Q: The target is an extracellular protein from Secundilactobacillus, possibly just one domain of it, and the binder is an antibody Fv.

Target: MNKCVTGLLATSALLGTLTLMPTHVSAATWHNGTPVTLRGKYKGRPLGKERNYSRIYIRQDSAPFYNFWSPMYHGKRSLTGSAMLGIAMDASYKKIGTHTYEINGMDKMDDVNQTMRVYKRGSKIKYTWTHSFKHRAWEYKY

Starting design: VH: EVQLVESGGGLVQPGGSLRLSCAASGFTLKFYEIHWVRQAPGKGLEWVAYISLLPESTSYADSVKGRFTISADTSKNTAYLQMNSLRAEDTAVYYCARLNSKGTLKMDYWGQGTLVTVSS VL: DIQMTQSPSSLSASVGDRVTITCRASQSVRNYLAWYQQKPGKAPKLLIYSASSLQSGVPSRFSGSRSGTDFTLTISSLQPEDFATYYCQQSYLIPYTFGQGTKVEIK

The predicted pose of the binder on its target:
Amino acid sequence: MNKCVTGLLATSALLGTLTLMPTHVSAATWHNGTPVTLRGKYKGRPLGKERNYSRIYIRQDSAPFYNFWSPMYHGKRSLTGSAMLGIAMDASYKKIGTHTYEINGMDKMDDVNQTMRVYKRGSKIKYTWTHSFKHRAWEYKY
Amino acid sequence: EVQLVESGGGLVQPGGSLRLSCAASGFTLKFYEIHWVRQAPGKGLEWVAYISLLPESTSYADSVKGRFTISADTSKNTAYLQMNSLRAEDTAVYYCARLNSKGTLKMDYWGQGTLVTVSS
Amino acid sequence: DIQMTQSPSSLSASVGDRVTITCRASQSVRNYLAWYQQKPGKAPKLLIYSASSLQSGVPSRFSGSRSGTDFTLTISSLQPEDFATYYCQQSYLIPYTFGQGTKVEIK
Repeated sequence: MNKCVTGLLATSALLGTLTLMPTHVSAATWHNGTPVTLRGKYKGRPLGKERNYSRIYIRQDSAPFYNFWSPMYHGKRSLTGSAMLGIAMDASYKKIGTHTYEINGMDKMDDVNQTMRVYKRGSKIKYTWTHSFKHRAWEYKY
Repeated sequence: EVQLVESGGGLVQPGGSLRLSCAASGFTLKFYEIHWVRQAPGKGLEWVAYISLLPESTSYADSVKGRFTISADTSKNTAYLQMNSLRAEDTAVYYCARLNSKGTLKMDYWGQGTLVTVSS
Repeated sequence: DIQMTQSPSSLSASVGDRVTITCRASQSVRNYLAWYQQKPGKAPKLLIYSASSLQSGVPSRFSGSRSGTDFTLTISSLQPEDFATYYCQQSYLIPYTFGQGTKVEIK
């Protein structure tokens, strides 16, 4: 099968069923707030010697996120520390795939606008500030 | 100009109560932690408590748990330390300090302090 | 609680001297270590944060370093305004804790 035959089949398959997916749908409109389906509190698994774990609160119009740690001391976990990593305030979102969203917001402490990409699977999410979820851990709703 | 001003210190009998205020200006209190640190006469610094509003969180030193309550009023840009069941060992200068919780966890601005004396 | 042990508790030095103050944490605090200067009747002033980062407006003669759980504040050439008490403080785990202080006096 040569390129011409593949082109005809690809044209009919590619565009015939894709009238519902024009190019500007991939640049979908931003909506106020955060996606309802994502809203909740999420935390990651403790990792490493310091037992670091993340938390993220996806709220109606904001998404603060944190690093927590609770290292073991003499076989017991008795102390905790944390730091805020950032916050998306006055959030807006768009859906960019079946399970994938972008949340945009202002970090008013640093006066920086940033976009978080979120992938949802059931009651767990991954989030990233790049276009890749590589090396991102799962965050579990609680 | 970032500024913190403590008030409400004074002389009180053991078992009494005081409410300290930490009035903040030059920054929005909601985005920072406020920490109380005390210093007994001729002694070192002792951490007492903190409040965060984003996320909402408080914590206390064991020496004051159950007796002290930290709170804040964002409309007044002010934090408070309610001190109940005061003891002689609570006698100290009380400082409030701003803590930047984003990354550095530093207490970069301090008030001038307010003296609390607990004496019969 | 994380104990912060400072050494020495006091020292005497002359203007121009190199001064070194040490602080040992009873367990890892990573780089969440700050140094403060306090003069009589005044609030503490932040000098160093994150173990070795110089706070804005602090003279470059002040420096901080870390080796494991051991932390050092160095004043490379002591000035008249540097006679004060110095405190280390960890902000890794609640409750935050301070060293007992090091008083630097005129020789």

How does the antibody sit?

A: The structures and binding effects here are all computed, not measured. Numbering runs sequentially along each chain, and residues without a VH or VL label are the target's.

CDR-H3 lies against the strand carrying A83, M84 and L85 and reaches the acidic D107 and D110. CDR-H1 covers M89, K108 and M109, while CDR-H2 touches Y66 and I87. The light chain meets W69 and the loop residues E50, P71, Y73, L79 and T80. This design is the first baseline.

Q: What does VL Y92E do in CDR-L3?

A: The mutant scores far below the baseline. The tyrosine hydrogen-bonds to E50, packs against W69 and P71, and makes a backbone hydrogen bond with W69. With glutamate, no reliable pose emerges, possibly because its negative charge is repelled by E50.

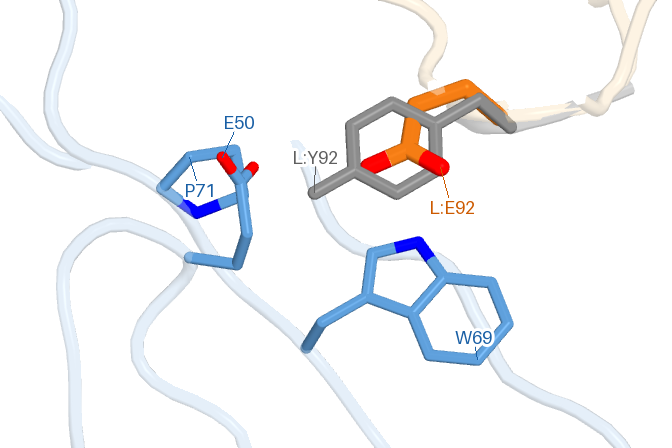
VL Y92E laid onto the baseline pose near E50, W69 and P71, with the old side chain gray, the new one orange and target residues blue. These views use one predicted model apiece and draw its polar contacts as dashes; the text counts only contacts that most of the models share.

Q: And next door, VL L93Y?

A: Predicted binding is much weaker. The leucine nestles among P71, L79 and T80, whereas the tyrosine mutant cannot be placed with confidence. The ring may be too large for that spot.

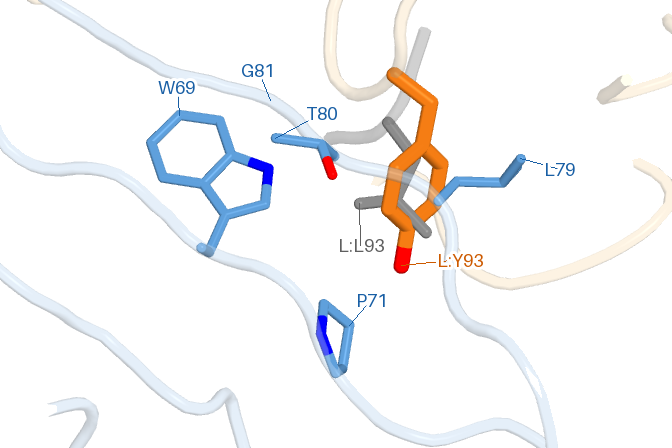
VL L93Y beside P71, L79 and T80.

Q: How does VH F31Y fare in CDR-H1?

A: It comes out about level in the prediction, so the baseline stays. Phenylalanine rests on M89, K108 and M109. Tyrosine keeps the methionines and trades K108 for I87, apparently an even exchange.

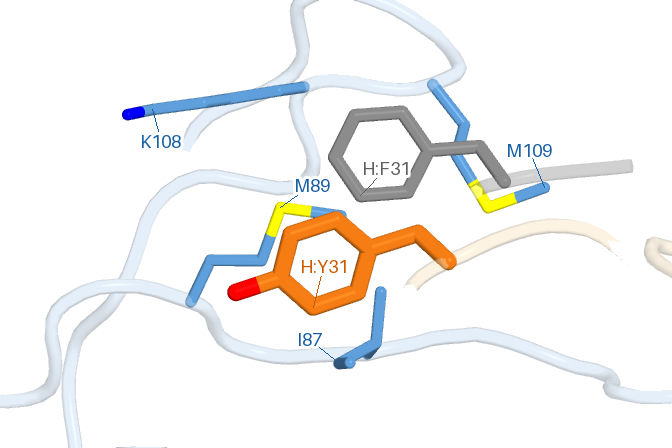
VH F31Y with I87, M89, K108 and M109.

Q: What about VL L93Q?

A: Computed binding goes down sharply. Leucine's fit against P71, L79 and T80 gives way to an uncertain pose. Glutamine is slimmer than tyrosine but polar, so the site seems to need nonpolar character as well as a suitable size.

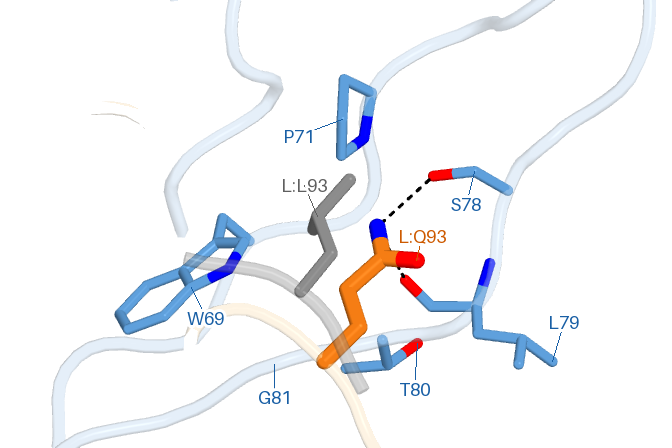
VL L93Q near P71, L79 and T80.

Q: What happens with VH L105Y in CDR-H3?

A: It is predicted to destabilize the complex severely. The leucine lies against W69 and A83, and with tyrosine the model finds no dependable arrangement. A long, rigid ring probably crowds this position.

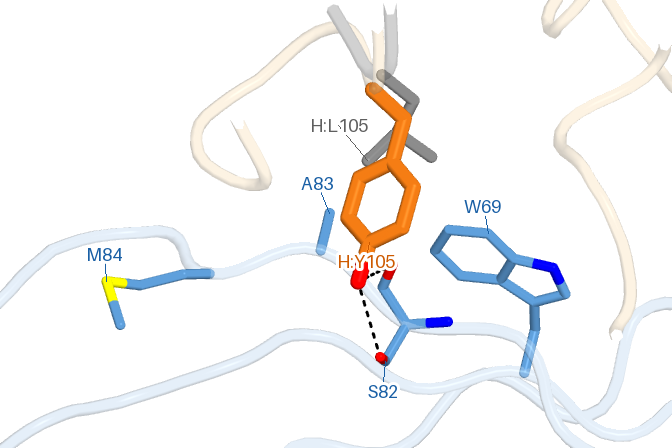
VH L105Y beside W69 and A83.

Q: And VH L54Y in CDR-H2?

A: Predicted binding is essentially unchanged, and the change is not kept. Leucine touches only I87. Tyrosine also reaches R59 and P64, with a backbone hydrogen bond to Y66. There seems to be room for a ring, but the added contacts bring no clear benefit.

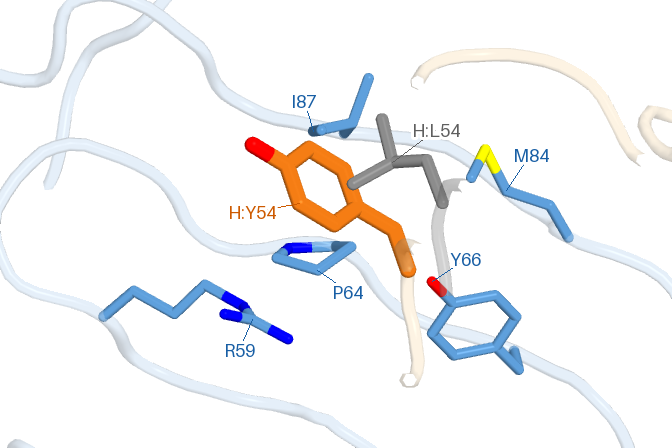
VH L54Y with R59, P64, Y66 and I87.

Q: What does VH K102S do in CDR-H3?

A: This mutant comes out far behind in the prediction. Lysine lays its hydrocarbon stem along M84, L85 and M109, and its charged tip forms salt bridges with D107 and D110. Short, neutral serine is equipped for neither role, which may be why no trustworthy pose is found.

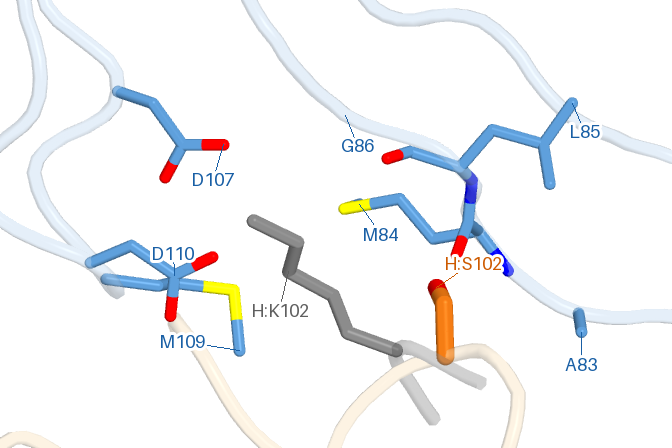
VH K102S laid onto the baseline pose near M84, D107, M109 and D110.

Q: And VH N100R, in the same loop?

A: Computed binding goes up, and this becomes the baseline. Asparagine only grazes M109. Arginine packs against it, hydrogen-bonds to its backbone and forms a salt bridge with D110, although VH Y32 loses touch with M109. The extra reach and positive charge appear to suit this acidic loop.

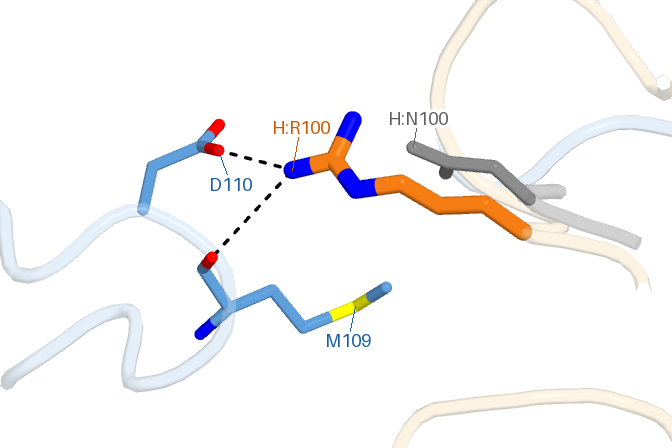
VH N100R with M109 and D110.

Q: How about VH K102V together with VL Y32L in CDR-L1?

A: The pair scores far below the new baseline. Beforehand, the lysine runs along M84, L85, G86 and M109 and pairs with D107 and D110, while the tyrosine leans on W69. The mutant has no convincing pose. Losing the charge is a plausible cause, but the two effects cannot be separated.

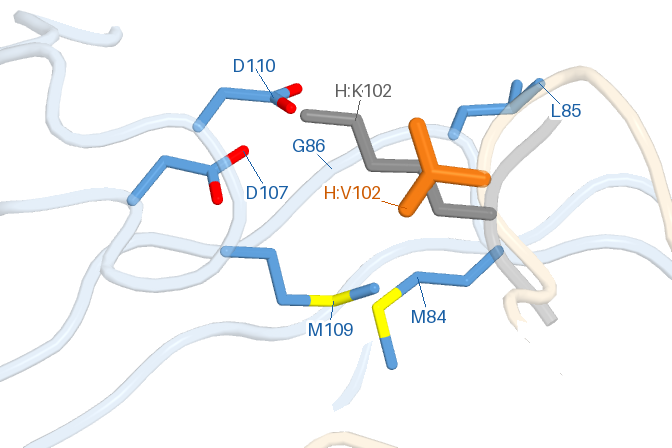
VH K102V near M84, D107, M109 and D110.

Q: What does VH P55M do in CDR-H2?

A: It is predicted to stabilize the complex and is carried forward alongside VH N100R. Proline touches Y57 and Y66 in the baseline. Methionine keeps both, reaches F68 and makes a backbone hydrogen bond with Y66. Nearby, VH L54 gains a backbone hydrogen bond to R59, and VH E56 a salt bridge with it. Proline constrains the backbone and lacks an amide hydrogen, so replacing it may let the loop settle against these strands.

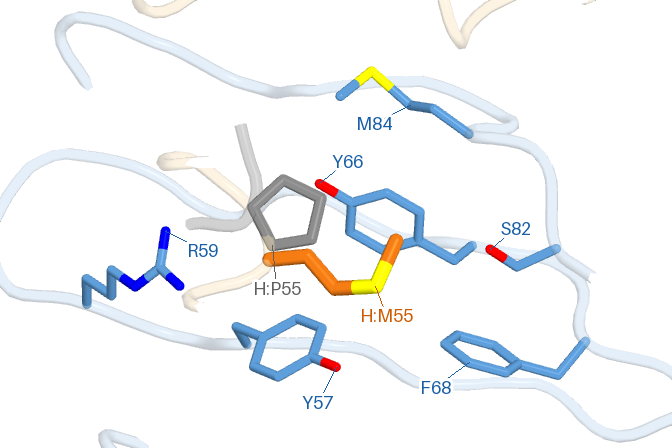
VH P55M with Y57, R59, Y66 and F68.

Q: And VL Y32T with VL L93R?

A: Predicted binding is far weaker. Threonine gives up the tyrosine's contact with W69 and finds no stable partner. Arginine leaves the leucine's site among P71, L79 and T80 to touch and hydrogen-bond with S78. VH L54 gains a backbone hydrogen bond to Y66, but VH S101 loses its backbone pairing with M84, and VH L105 loses A83. Either change could be responsible for a disturbance that spreads into CDR-H3.

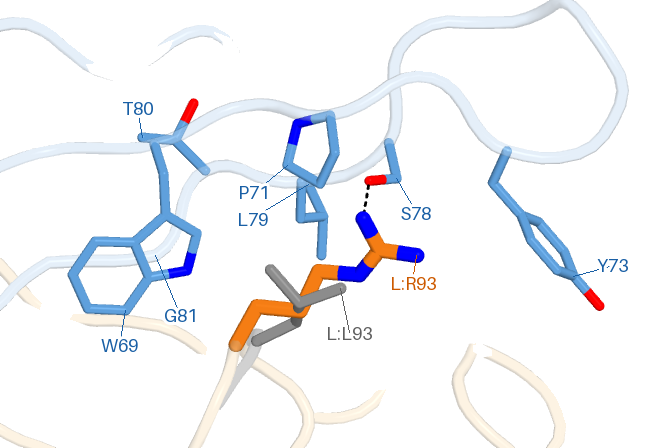
VL L93R near P71, S78, L79 and T80.

Q: What if VH K102V is paired with VL Y32W?

A: Computed binding goes down steeply. Tryptophan packs on W69 as tyrosine does. Valine keeps M84 and M109 but loses L85 and the salt bridges to D107 and D110. VH S101 still touches M84, though no longer backbone to backbone. Since the W69 contact survives, the missing lysine is the likelier cause.

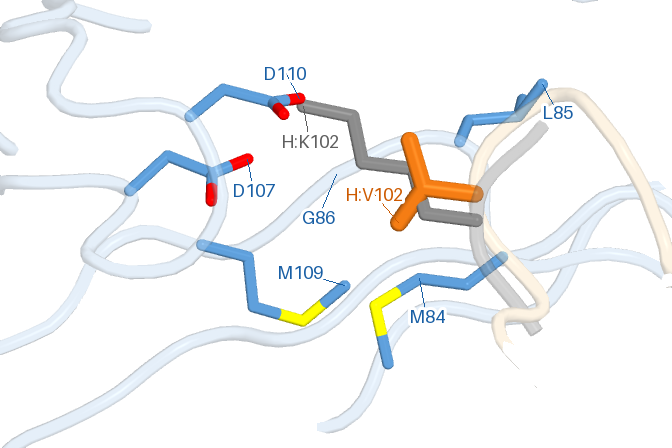
VH K102V with M84, L85, D107, M109 and D110.

Q: How do VH F31I and VH M55N fare together?

A: They come out ahead in the prediction, and both enter the baseline. Isoleucine covers M89, K108 and M109 just as phenylalanine does. Asparagine retains Y57, Y66 and F68, while the backbone hydrogen bond moves from Y66 to Y57. VH Y32 regains M109 and VH L54 adds P64 and Y66, though VH K102 no longer packs against D110. Both CDR-H1 and CDR-H2 may be seated better, but neither change can claim the gain alone.

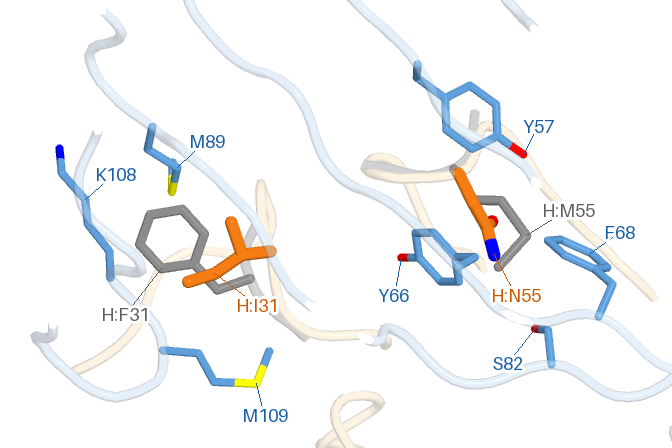
VH M55N and VH F31I with Y57, Y66, F68, M89, K108 and M109.

Q: What about VH I31F with VL R30S in CDR-L1?

A: That mutant scores below the baseline. Phenylalanine holds M89 and M109 but misses K108, while VH K102 packs against D110 again. VL R30 has a salt bridge with E50 in the baseline, and serine makes no lasting contact. The lost charge pair may matter, as may the return to phenylalanine.

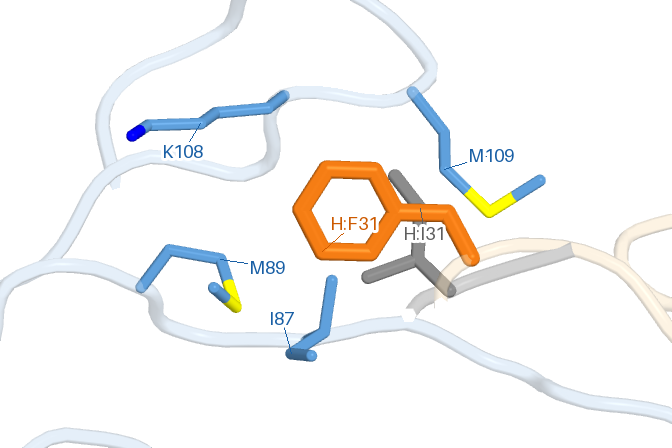
VH I31F near M89, K108 and M109.

Q: And VH Y32V in CDR-H1?

A: Predicted binding is weaker. Tyrosine rests against M109, whereas valine has no consistent contact with the target. VH I31 also loses M109, and VL Q27 loses Y73. The ring may help position its own loop as well as touching the methionine.

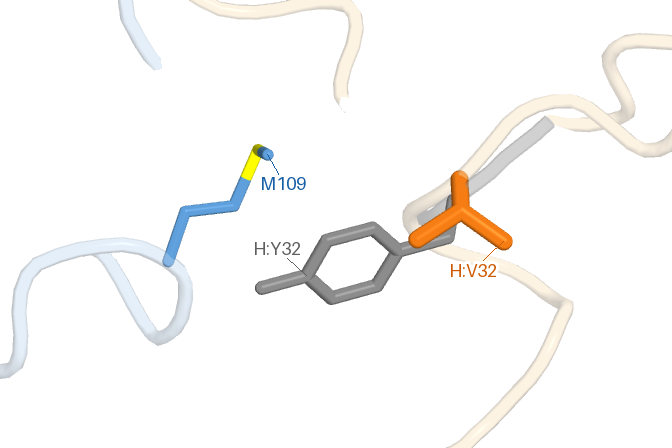
VH Y32V beside M109.

Q: What do VH I31Y and VH K102S do together?

A: They are predicted to destabilize the complex greatly. Tyrosine keeps M89 and M109 and exchanges K108 for I87. Serine manages a hydrogen bond to D110, but the lysine's salt bridges and its packing on M84 and M109 are gone. VL R30 also stops packing against E50. Serine is the likelier cause, since it is very costly alone in the starting design, where tyrosine at VH position 31 is neutral.

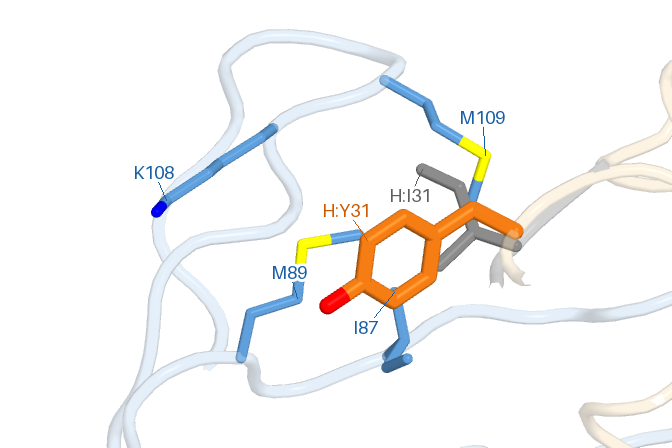
VH I31Y with I87, M89, K108 and M109.

Q: And VH L54S with VL Y92S?

A: Computed binding holds about steady, so the baseline stands. VH S54 loses the leucine's contacts with P64 and I87, but keeps the backbone hydrogen bond to R59 and both touches and hydrogen-bonds with Y66. VL S92 loses the ring's packing on W69 and P71 while keeping the backbone bond to W69. Meanwhile, VH K30 reaches M89, and VL R30 touches W69 and hydrogen-bonds to N52, perhaps compensating. The ring at VL position 92 thus seems dispensable in this setting, which supports charge as the trouble with glutamate.

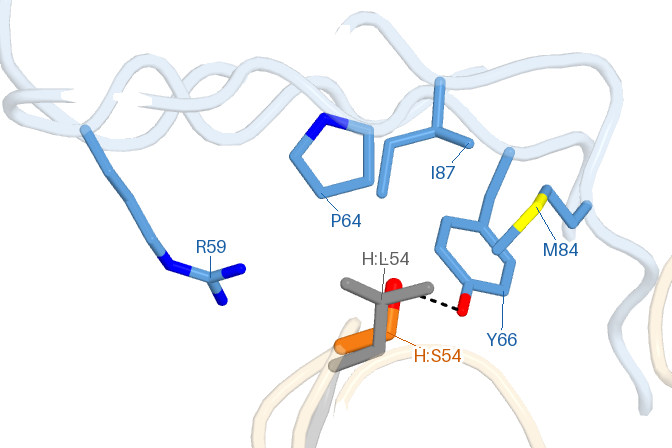
VH L54S with R59, P64, Y66 and I87.

Q: Which design is best overall?

A: The one carrying VH F31I, VH P55N and VH N100R, with VL unchanged. It scores far above the start, and its interface is predicted with confidence.

Final design: VH: EVQLVESGGGLVQPGGSLRLSCAASGFTLKIYEIHWVRQAPGKGLEWVAYISLLNESTSYADSVKGRFTISADTSKNTAYLQMNSLRAEDTAVYYCARLRSKGTLKMDYWGQGTLVTVSS VL: DIQMTQSPSSLSASVGDRVTITCRASQSVRNYLAWYQQKPGKAPKLLIYSASSLQSGVPSRFSGSRSGTDFTLTISSLQPEDFATYYCQQSYLIPYTFGQGTKVEIK

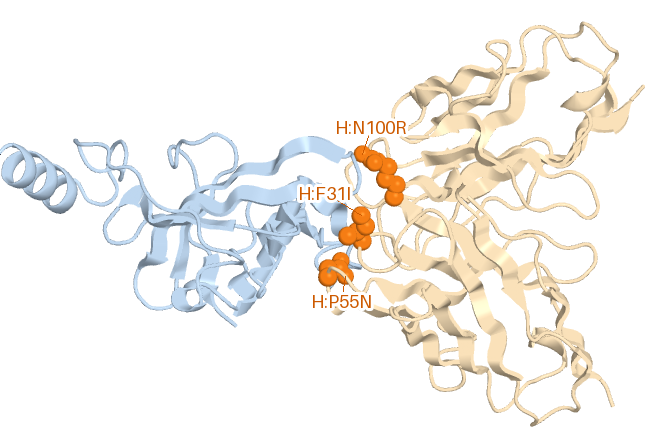
The whole final complex, with the target pale blue, the binder pale orange and side chains that differ from the start as orange spheres.

Q: What does this target want from a binder?

A: The predictions favor long, positive side chains at VH K102 and VH R100, which lie against M109 and together pair with D107 and D110. They also favor compact hydrophobic residues at VL L93, against P71, L79 and T80, and at VH L105, against W69 and A83. Backbone hydrogen bonds from VH S101 and VH G103 to M84, and from VL I94 to T80, accompany these anchors.

Around them, the preferred design has isoleucine and tyrosine at VH positions 31 and 32 covering M109. Methionine or asparagine at VH position 55 reaches the aromatic Y57, Y66 and F68, with VH E56 pairing with K41 and R59 in the best design. VL R30 opposite E50 and the VL Y32 ring on W69 look worth keeping, though neither is changed alone. VH position 54 appears tolerant.

The predictions argue against short, neutral residues at VH 102, tyrosine at VH 105, bulky or polar residues at VL 93, and a negative charge at VL 92. They also disfavor valine at VH 32 and proline at VH 55.